The starting design is an antibody Fv modelled against the D-alanyl carrier protein of Heyndrickxia ginsengihumi.

Target sequence: MEKQEVFNMLAEVCQDDVVVNEPDIDLFEHNLLDSFGIITLLVEIEGRFGISIPITEFTREEWNTPNQIARKLAERE

Starting design: VH: QVQLVQSGAEVKKPGASVKVSCKASGYTSDNVTVNWVRQATGQGLEWMGGMVVKYAVTGYAQKFQGRVTMTTNTAISTAYMELSSLRSEDTAVYYCVRKPLYDEDYRTGKYKEPWGQGTLVTVSS VL: QSVLTQPPSASGTPGQRVTISCSGSSSNIGSSWVSWYQQLPGTAPKLLIYSNNKRASGVPDRFSGSKSGTSASLAIGGLQSEDEADYYCAARDGSTGGLWVFGGGTRLTVL

Predicted starting complex, target first:
Amino acid sequence: MEKQEVFNMLAEVCQDDVVVNEPDIDLFEHNLLDSFGIITLLVEIEGRFGISIPITEFTREEWNTPNQIARKLAERE
Amino acid sequence: QVQLVQSGAEVKKPGASVKVSCKASGYTSDNVTVNWVRQATGQGLEWMGGMVVKYAVTGYAQKFQGRVTMTTNTAISTAYMELSSLRSEDTAVYYCVRKPLYDEDYRTGKYKEPWGQGTLVTVSS
Amino acid sequence: QSVLTQPPSASGTPGQRVTISCSGSSSNIGSSWVSWYQQLPGTAPKLLIYSNNKRASGVPDRFSGSKSGTSASLAIGGLQSEDEADYYCAARDGSTGGLWVFGGGTRLTVL
Repeated sequence: MEKQEVFNMLAEVCQDDVVVNEPDIDLFEHNLLDSFGIITLLVEIEGRFGISIPITEFTREEWNTPNQIARKLAERE
Repeated sequence: QVQLVQSGAEVKKPGASVKVSCKASGYTSDNVTVNWVRQATGQGLEWMGGMVVKYAVTGYAQKFQGRVTMTTNTAISTAYMELSSLRSEDTAVYYCVRKPLYDEDYRTGKYKEPWGQGTLVTVSS
Repeated sequence: QSVLTQPPSASGTPGQRVTISCSGSSSNIGSSWVSWYQQLPGTAPKLLIYSNNKRASGVPDRFSGSKSGTSASLAIGGLQSEDEADYYCAARDGSTGGLWVFGGGTRLTVL
């Protein structure tokens, strides 16, 4: 998957283009992603990319920016 | 093609609870969120909360936290919203709305958000 | 009170172009996507526009949306009598933890 596809997905989940324009923005500190949003994102990841991520592996320390999410998804291809 | 049919109007006294149902006809996928929006007479729309159906995970508007509970029974394609400790200002039409996730129609320009017909809840003493 | 401000009414005659505005702030329209809903008398709202300017399925191309700065606009070209309805803008508001907010609504009358 291309990094831009991940950013576009995040923009849809967050309903905000900032995640494309500032790919190092902290999604949790800026209230772009809450618990509802995280679960929505995991469903979107599975549907778009066929990658199943347990919610216990989705940590705020390692998944907190668009770039980090893209990197984590690329590791699981 | 997906239609949402809600339960009928309710009249309640202050302090009571109401539970509104929302049944999807033709519903075959759990890859949706179900959201609840209310509209008091002559007023605008107010989002109350939603649920990611696949995992039964909810997110509630802060105004309703502690008073609202959203649930589903996927076996009968029905979502529920329960609002407790009713007050006169809770008099409104309550709508359910289904939002598809990872939707090919979103990408192809065929995106739709089905809404239920609305349920009038009247709270009066 | 609505966080997003819309004029309470608008009017036009058949064939005209009408524009409905939606004013917000940097915490909502300025950073997040805008949707527009049509509510015909006595019915549930129906999605018209999502992602600022994309038409929902079945929505005629005479409906268009745009966004600039902290404001959004719904334009209806070739106005028809069936367009008489209430119109609402919506966006997420980052200042309230991403809570969805709606405009107060605009009642469009077709004369």

Nothing here rests on measurement: structures and outcomes alike are computed. Numbering runs sequentially along each chain, and residues without a VH or VL label belong to the target.

VH covers a largely hydrophobic helical surface. VH Thr33, VH Val52, VH Tyr55, VH Val57 and VH Leu101 together lie against Phe36, Ile39, Thr40 and Val43. VH Lys54 forms a salt bridge with Glu46, VH Tyr102 rests on Gly47 and Arg48, and VH Tyr106 meets Glu12. VL faces a more polar, acidic stretch, where VL Trp33 spans Ala11, Glu12, Gln15 and Asp17, hydrogen bonding to the last two, and VL Arg92 lies against Gln15. Each round alters the template, meaning the best design so far.

## Round 1: VL Gly94 to Arg

Changing VL Gly94 to Arg in CDR-L3 is predicted to be very helpful. The glycine only grazes target Asn31, whereas the arginine lies against Asn31 and Leu32 and makes a backbone hydrogen bond to Asn31. VL Trp100 also gains contact with Gln15. A long side chain probably reaches a target loop that glycine leaves uncovered, and its charge may suit the acidic surroundings. This design becomes the template.

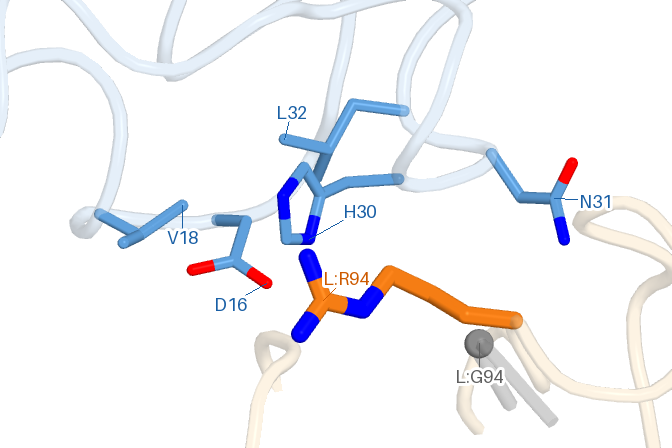
VL Gly94 (gray) to Arg (orange), with target Asp16, Val18, His30, Asn31 and Leu32 in blue. In every panel, a dashed line is a polar contact in that particular model; only those that persist from model to model count as bonds in the text.

## Round 2: VL Arg92 to Ser

With VL Arg92 to Ser, also in CDR-L3, computed binding goes down sharply. In the template, the arginine lies along Gln15 and hydrogen bonds to the backbone of Val13. Serine hardly reaches Gln15, and VL Trp100 loses that residue too. Serine is polar, but it appears too short to span this gap.

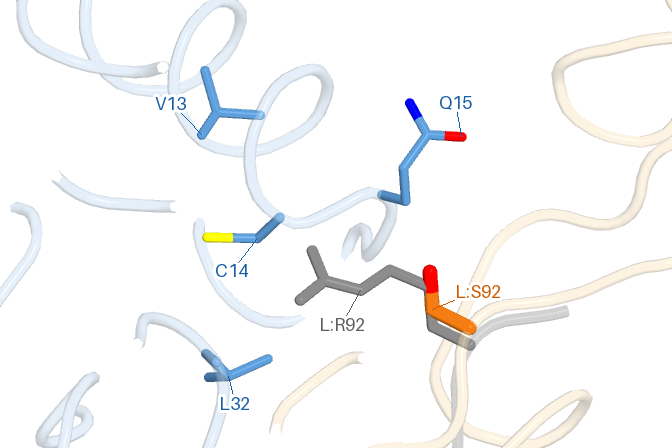
VL Arg92 to Ser, with target Val13, Cys14, Gln15 and Leu32.

## Round 3: VH Thr58 to Asp

The predicted effect of VH Thr58 to Asp in CDR-H2 is strongly negative. Both residues merely brush Phe36, while VH Leu101 loses contact with Thr40. A charge beside the hydrophobic patch may be costly, but the direct contacts do not explain so large a drop.

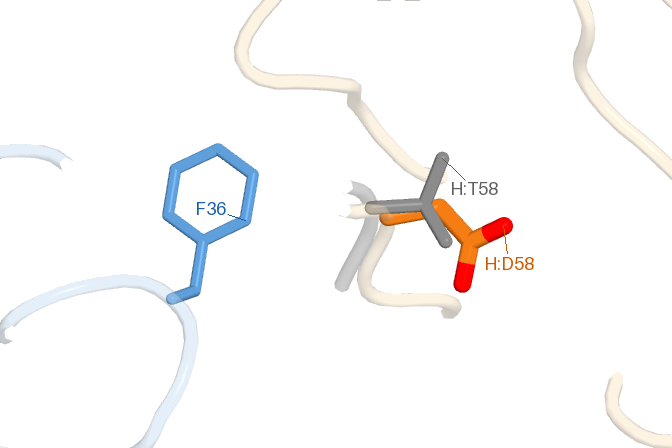
VH Thr58 to Asp, beside target Phe36.

## Round 4: VL Ser32 to Asp

VL Ser32 to Asp in CDR-L1 is far inferior to the template by the score. The serine skims Gln15 and Asp16, and the aspartate sits more closely on Gln15. VL Arg94 gains a salt bridge with Asp16 but loses its backbone bond to target Asn31. VL Trp33 leaves Asp16, and the backbone bond from VH Tyr102 to Glu44 disappears. A negative charge beside an acidic loop plausibly shifts the whole pose.

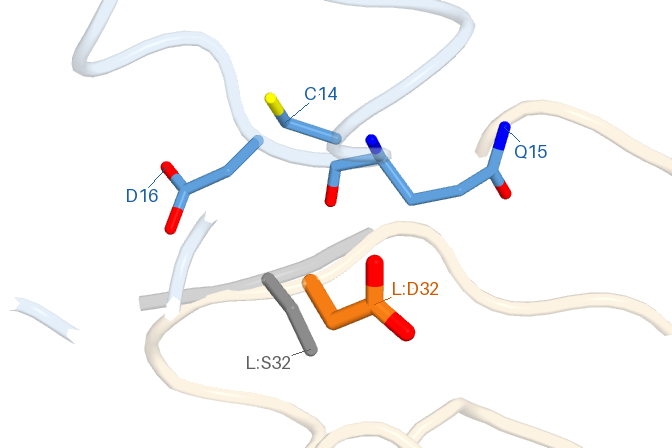
VL Ser32 to Asp, with target Cys14, Gln15 and Asp16.

## Round 5: VH Arg107 to Glu

Changing VH Arg107 to Glu in CDR-H3 is predicted to be very harmful. The arginine rests on Glu12, close to the like charge of Arg48. Reversing the charge creates no pairing with Arg48, as the glutamate finds no lasting partner on the target. VH Tyr106 and VL Trp100 lose interactions with Gln15, and VL Arg94 loses its bond to target Asn31. The Glu12 contact may matter more than the nearby repulsion.

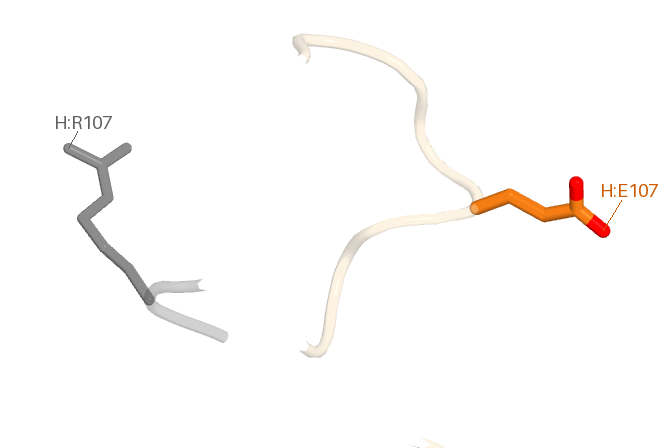
VH Arg107 to Glu, with the old binder laid onto the new pose and no target residue near enough to draw.

## Round 6: VH Arg107 to Phe

Computed binding goes down steeply with VH Arg107 to Phe. The neutral ring removes the like-charge pairing but only skirts Glu12 and Arg48. VL Arg94 trades its bond to target Asn31 for one to the Cys14 backbone, and the bonds from VH Tyr102 to Glu44 and VH Tyr106 to Gln15 vanish. Both replacements give up close contact with Glu12, suggesting that arginine helps seat this loop.

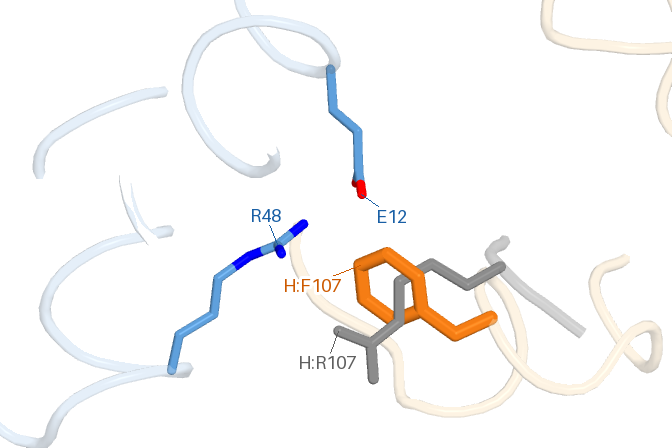
VH Arg107 to Phe, with target Glu12 and Arg48.

## Round 7: VL Ser31 to Val

VL Ser31 to Val in CDR-L1 has a large negative predicted effect. The serine lightly meets Asp16, and valine makes only glancing contact with Gln15, Asp16 and Asp17. VL Arg94 gains a salt bridge with Asp16, but VL Trp33 comes off that residue and VL Trp100 comes off Gln15. A branched, nonpolar side chain is probably a poor neighbour for this polar stretch.

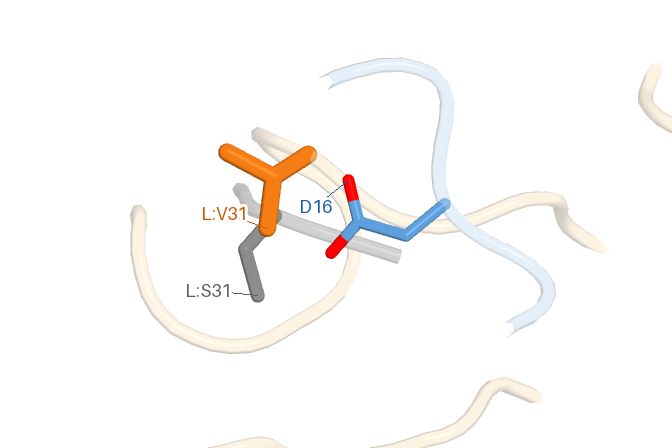
VL Ser31 to Val, beside target Asp16.

## Round 8: VH Thr33 to Asp

By the score, VH Thr33 to Asp in CDR-H1 is inferior. Either residue sits against Phe36, while VL Arg94 gains a bond to the Cys14 backbone and loses contact with Leu32. Threonine can offer the aromatic ring a methyl group, whereas aspartate likely pays a price for having its charge shielded from water.

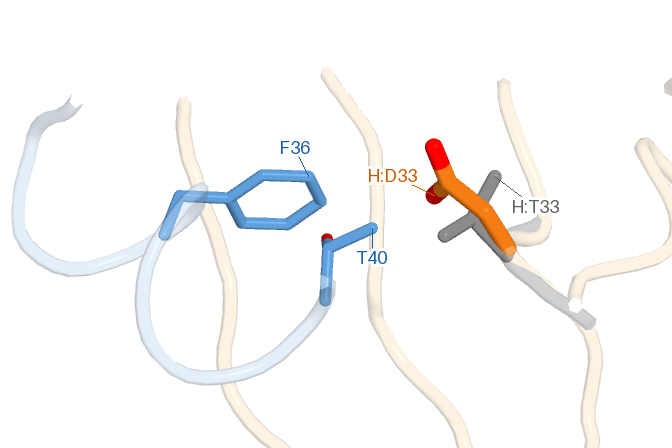
VH Thr33 to Asp, with target Phe36 and Thr40.

## Round 9: VH Tyr106 to Gly

Changing VH Tyr106 to Gly in CDR-H3 is predicted to be harmful. The tyrosine leans on Glu12 and hydrogen bonds to Gln15. Glycine keeps neither interaction, and VL Arg94 loses its backbone bond to target Asn31. The missing side chain is the likely cause, perhaps compounded by a more flexible loop.

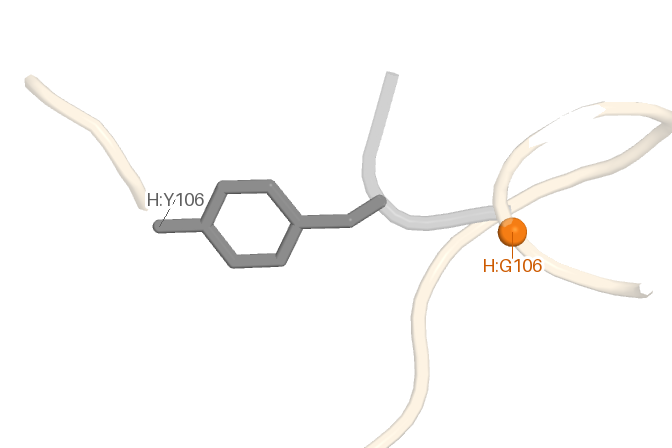
VH Tyr106 to Gly, with the old binder superimposed on the new pose and no target residue within drawing range.

## Round 10: VH Tyr102 to Phe

With VH Tyr102 to Phe in CDR-H3, computed binding goes up. Removing the hydroxyl preserves the backbone bond to Glu44, although the ring no longer rests on Gly47 and Arg48 in this model. Contacts of VH Asn31 with Val43 and VH Leu101 with Thr40 also lapse.

The gains lie in VL. VL Ser31 bonds backbone to backbone with Asp17, VL Ser32 bonds to the Gln15 backbone, and VL Arg94 forms a salt bridge with Asp16. The benefit may therefore come from how the whole Fv settles. The change is carried into the template.

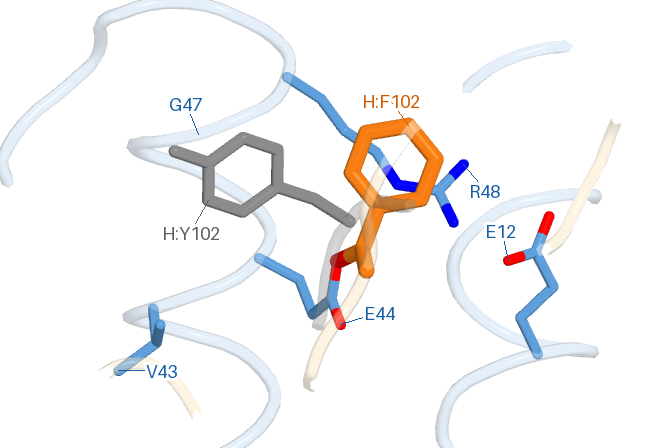
VH Tyr102 to Phe, with target Glu12, Val43, Glu44, Gly47 and Arg48.

## Round 11: VH Leu101 to Phe

VH Leu101 to Phe in CDR-H3 is markedly inferior by the score. Leucine contacts Val43, the ring reaches both Val43 and Glu44, and VH Phe102 gains a backbone bond to Arg48. These added contacts do not explain the decline. A rigid ring may simply fit the helix less comfortably than leucine.

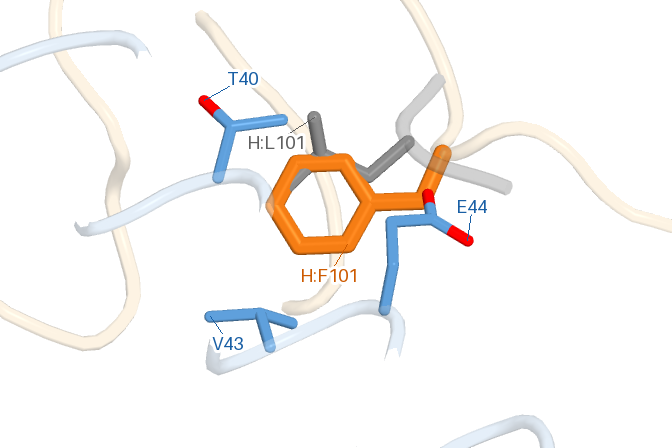
VH Leu101 to Phe, with target Thr40, Val43 and Glu44.

## Round 12: VL Ser32 to Arg

For VL Ser32 to Arg, the predicted effect is strongly negative. The serine's bond to the Gln15 backbone gives way to a salt bridge with Asp16 and a bond to the Cys14 backbone. VL Arg92 loses its own bond to Cys14, so the arginines may compete. Since aspartate also fares badly here, small size seems to matter more than matching the target's charge.

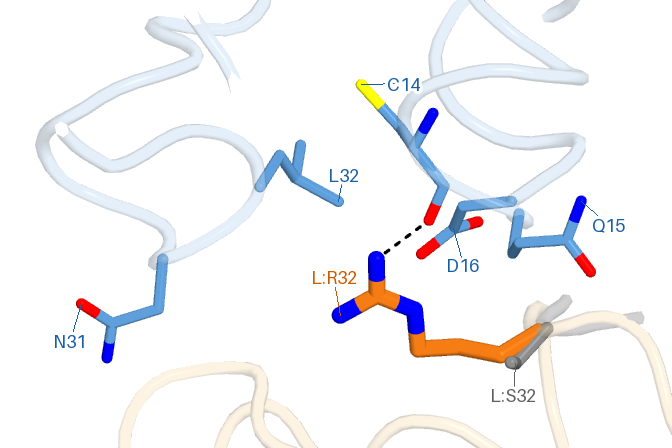
VL Ser32 to Arg, with target Cys14, Gln15, Asp16, Asn31 and Leu32.

## Round 13: VH Thr33 to Tyr

Changing VH Thr33 to Tyr is predicted to be highly harmful. Contact with Phe36 persists, but VL Ser31 loses its hydrogen bonds to Asp16 and Asp17, and VL Ser32 loses its bond to Gln15. The bulky ring may tilt VL away from that stretch. Together with the aspartate result, this suggests a need for a compact, uncharged residue.

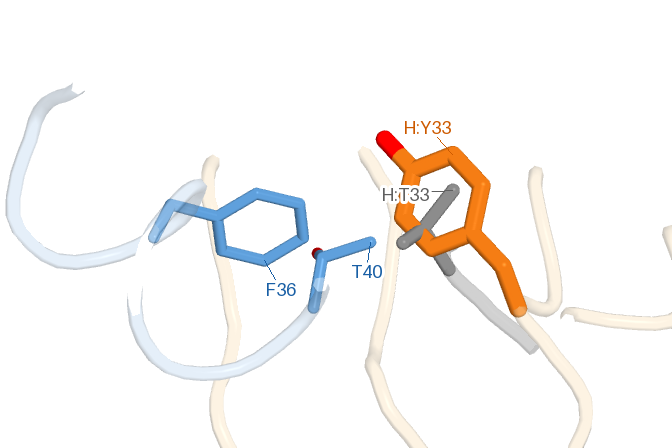
VH Thr33 to Tyr, with target Phe36 and Thr40.

## Round 14: VH Val57 to Phe

The predicted effect of VH Val57 to Phe in CDR-H2 is positive. Valine reaches only Ile39, whereas the ring covers Ser35, Phe36 and Ile39. VH Asn31 and VH Lys54 gain contact with Val43, and VL Arg94 bonds to the Cys14 backbone. Fuller coverage of the hydrophobic patch probably supplies the benefit. The same VL serine bonds disappear as in round 13, so their loss alone does not decide an outcome. This design becomes the template.

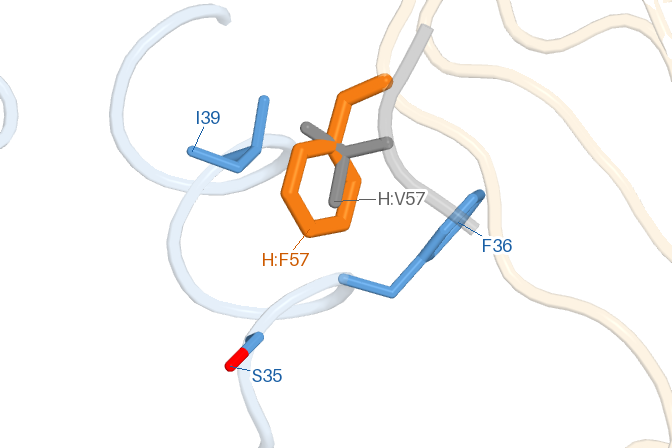
VH Val57 to Phe, with target Ser35, Phe36 and Ile39.

## Round 15: VH Gly50 to Arg

Computed binding goes down greatly with VH Gly50 to Arg in CDR-H2. Glycine scarcely meets Phe36, while arginine lies against it. VL Arg94 gains a bond to the backbone of target Asn31, but VH Tyr106 loses its bond to Gln15, and VL Trp33 loses its Asp16 contact and its bond to Asp17. Bulk and charge beside Phe36 plausibly disturb the fit elsewhere.

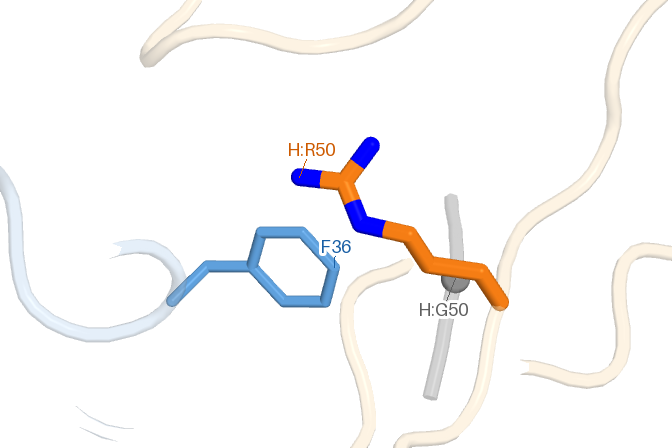
VH Gly50 to Arg, beside target Phe36.

## Round 16: VH Asp105 to Glu

VH Asp105 to Glu in CDR-H3 is predicted to be harmless, with no clear gain. Neither residue holds a contact with the target, which probably explains why a longer side chain of the same charge matters little. The template keeps aspartate.

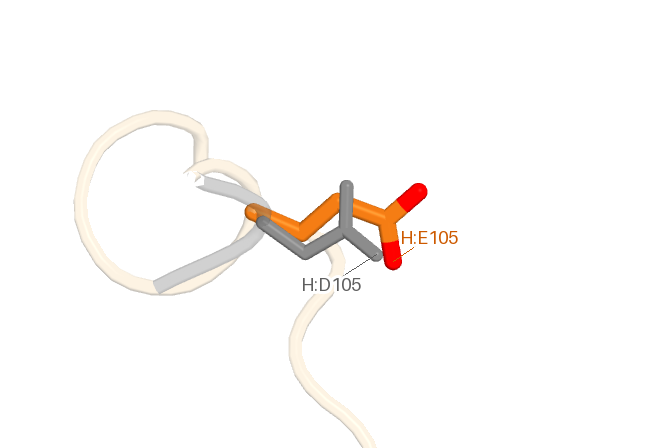
VH Asp105 to Glu, with no target residue close enough to show.

## Round 17: VH Gly50 to Asp

VH Gly50 to Asp is inferior to the template by the score. Aspartate turns a marginal contact with Phe36 into a closer one. Both charges thus do worse than glycine here, though these variants cannot separate the cost of charge from that of added size.

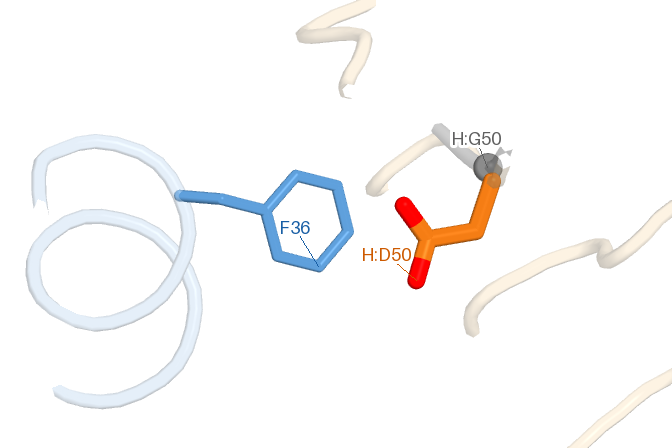
VH Gly50 to Asp, beside target Phe36.

## The resulting design

The best design is the template from round 14, which carries VL Gly94 to Arg, VH Tyr102 to Phe and VH Val57 to Phe. It is far superior to the start by the score, and its interface is predicted with confidence.

Final design: VH: QVQLVQSGAEVKKPGASVKVSCKASGYTSDNVTVNWVRQATGQGLEWMGGMVVKYAFTGYAQKFQGRVTMTTNTAISTAYMELSSLRSEDTAVYYCVRKPLFDEDYRTGKYKEPWGQGTLVTVSS VL: QSVLTQPPSASGTPGQRVTISCSGSSSNIGSSWVSWYQQLPGTAPKLLIYSNNKRASGVPDRFSGSKSGTSASLAIGGLQSEDEADYYCAARDRSTGGLWVFGGGTRLTVL

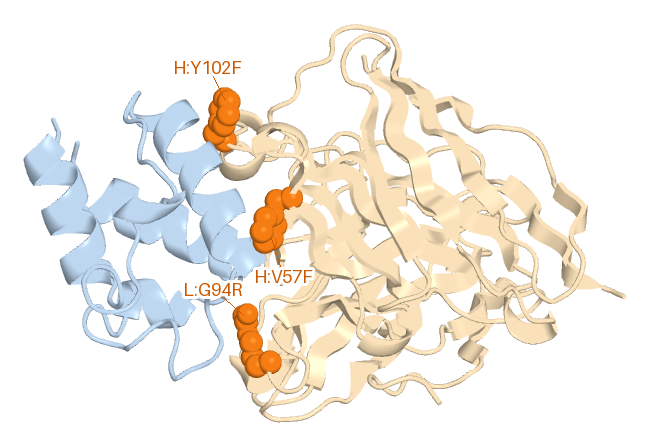
The final complex, with the target pale blue, the binder pale orange and side chains that differ from the start as orange spheres.

On the hydrophobic helical face, the predictions favor well-fitted nonpolar side chains. These are phenylalanine at VH 57 over Phe36 and Ile39, leucine at VH 101 against Thr40 and Val43, and phenylalanine at VH 102, which in the final model covers Val43, Glu44, Gly47 and Arg48. Beside Phe36, they prefer the small, neutral VH Thr33 and VH Gly50.

On the polar side, they favor arginine at VL 92, VL 94 and VH 107, tyrosine at VH 106 for Glu12 and Gln15, and small serines at VL 31 and VL 32. VL Trp33, VH Val52, VH Lys54 and VH Tyr55 also carry the modelled interface, though no round tests them.

The predictions argue against charge near Phe36, larger rings at VH 33 or VH 101, bigger residues in place of the two VL serines, and shortening the side chains that reach Gln15. An added contact or salt bridge is not enough by itself to raise computed binding, so each change is best judged across both chains.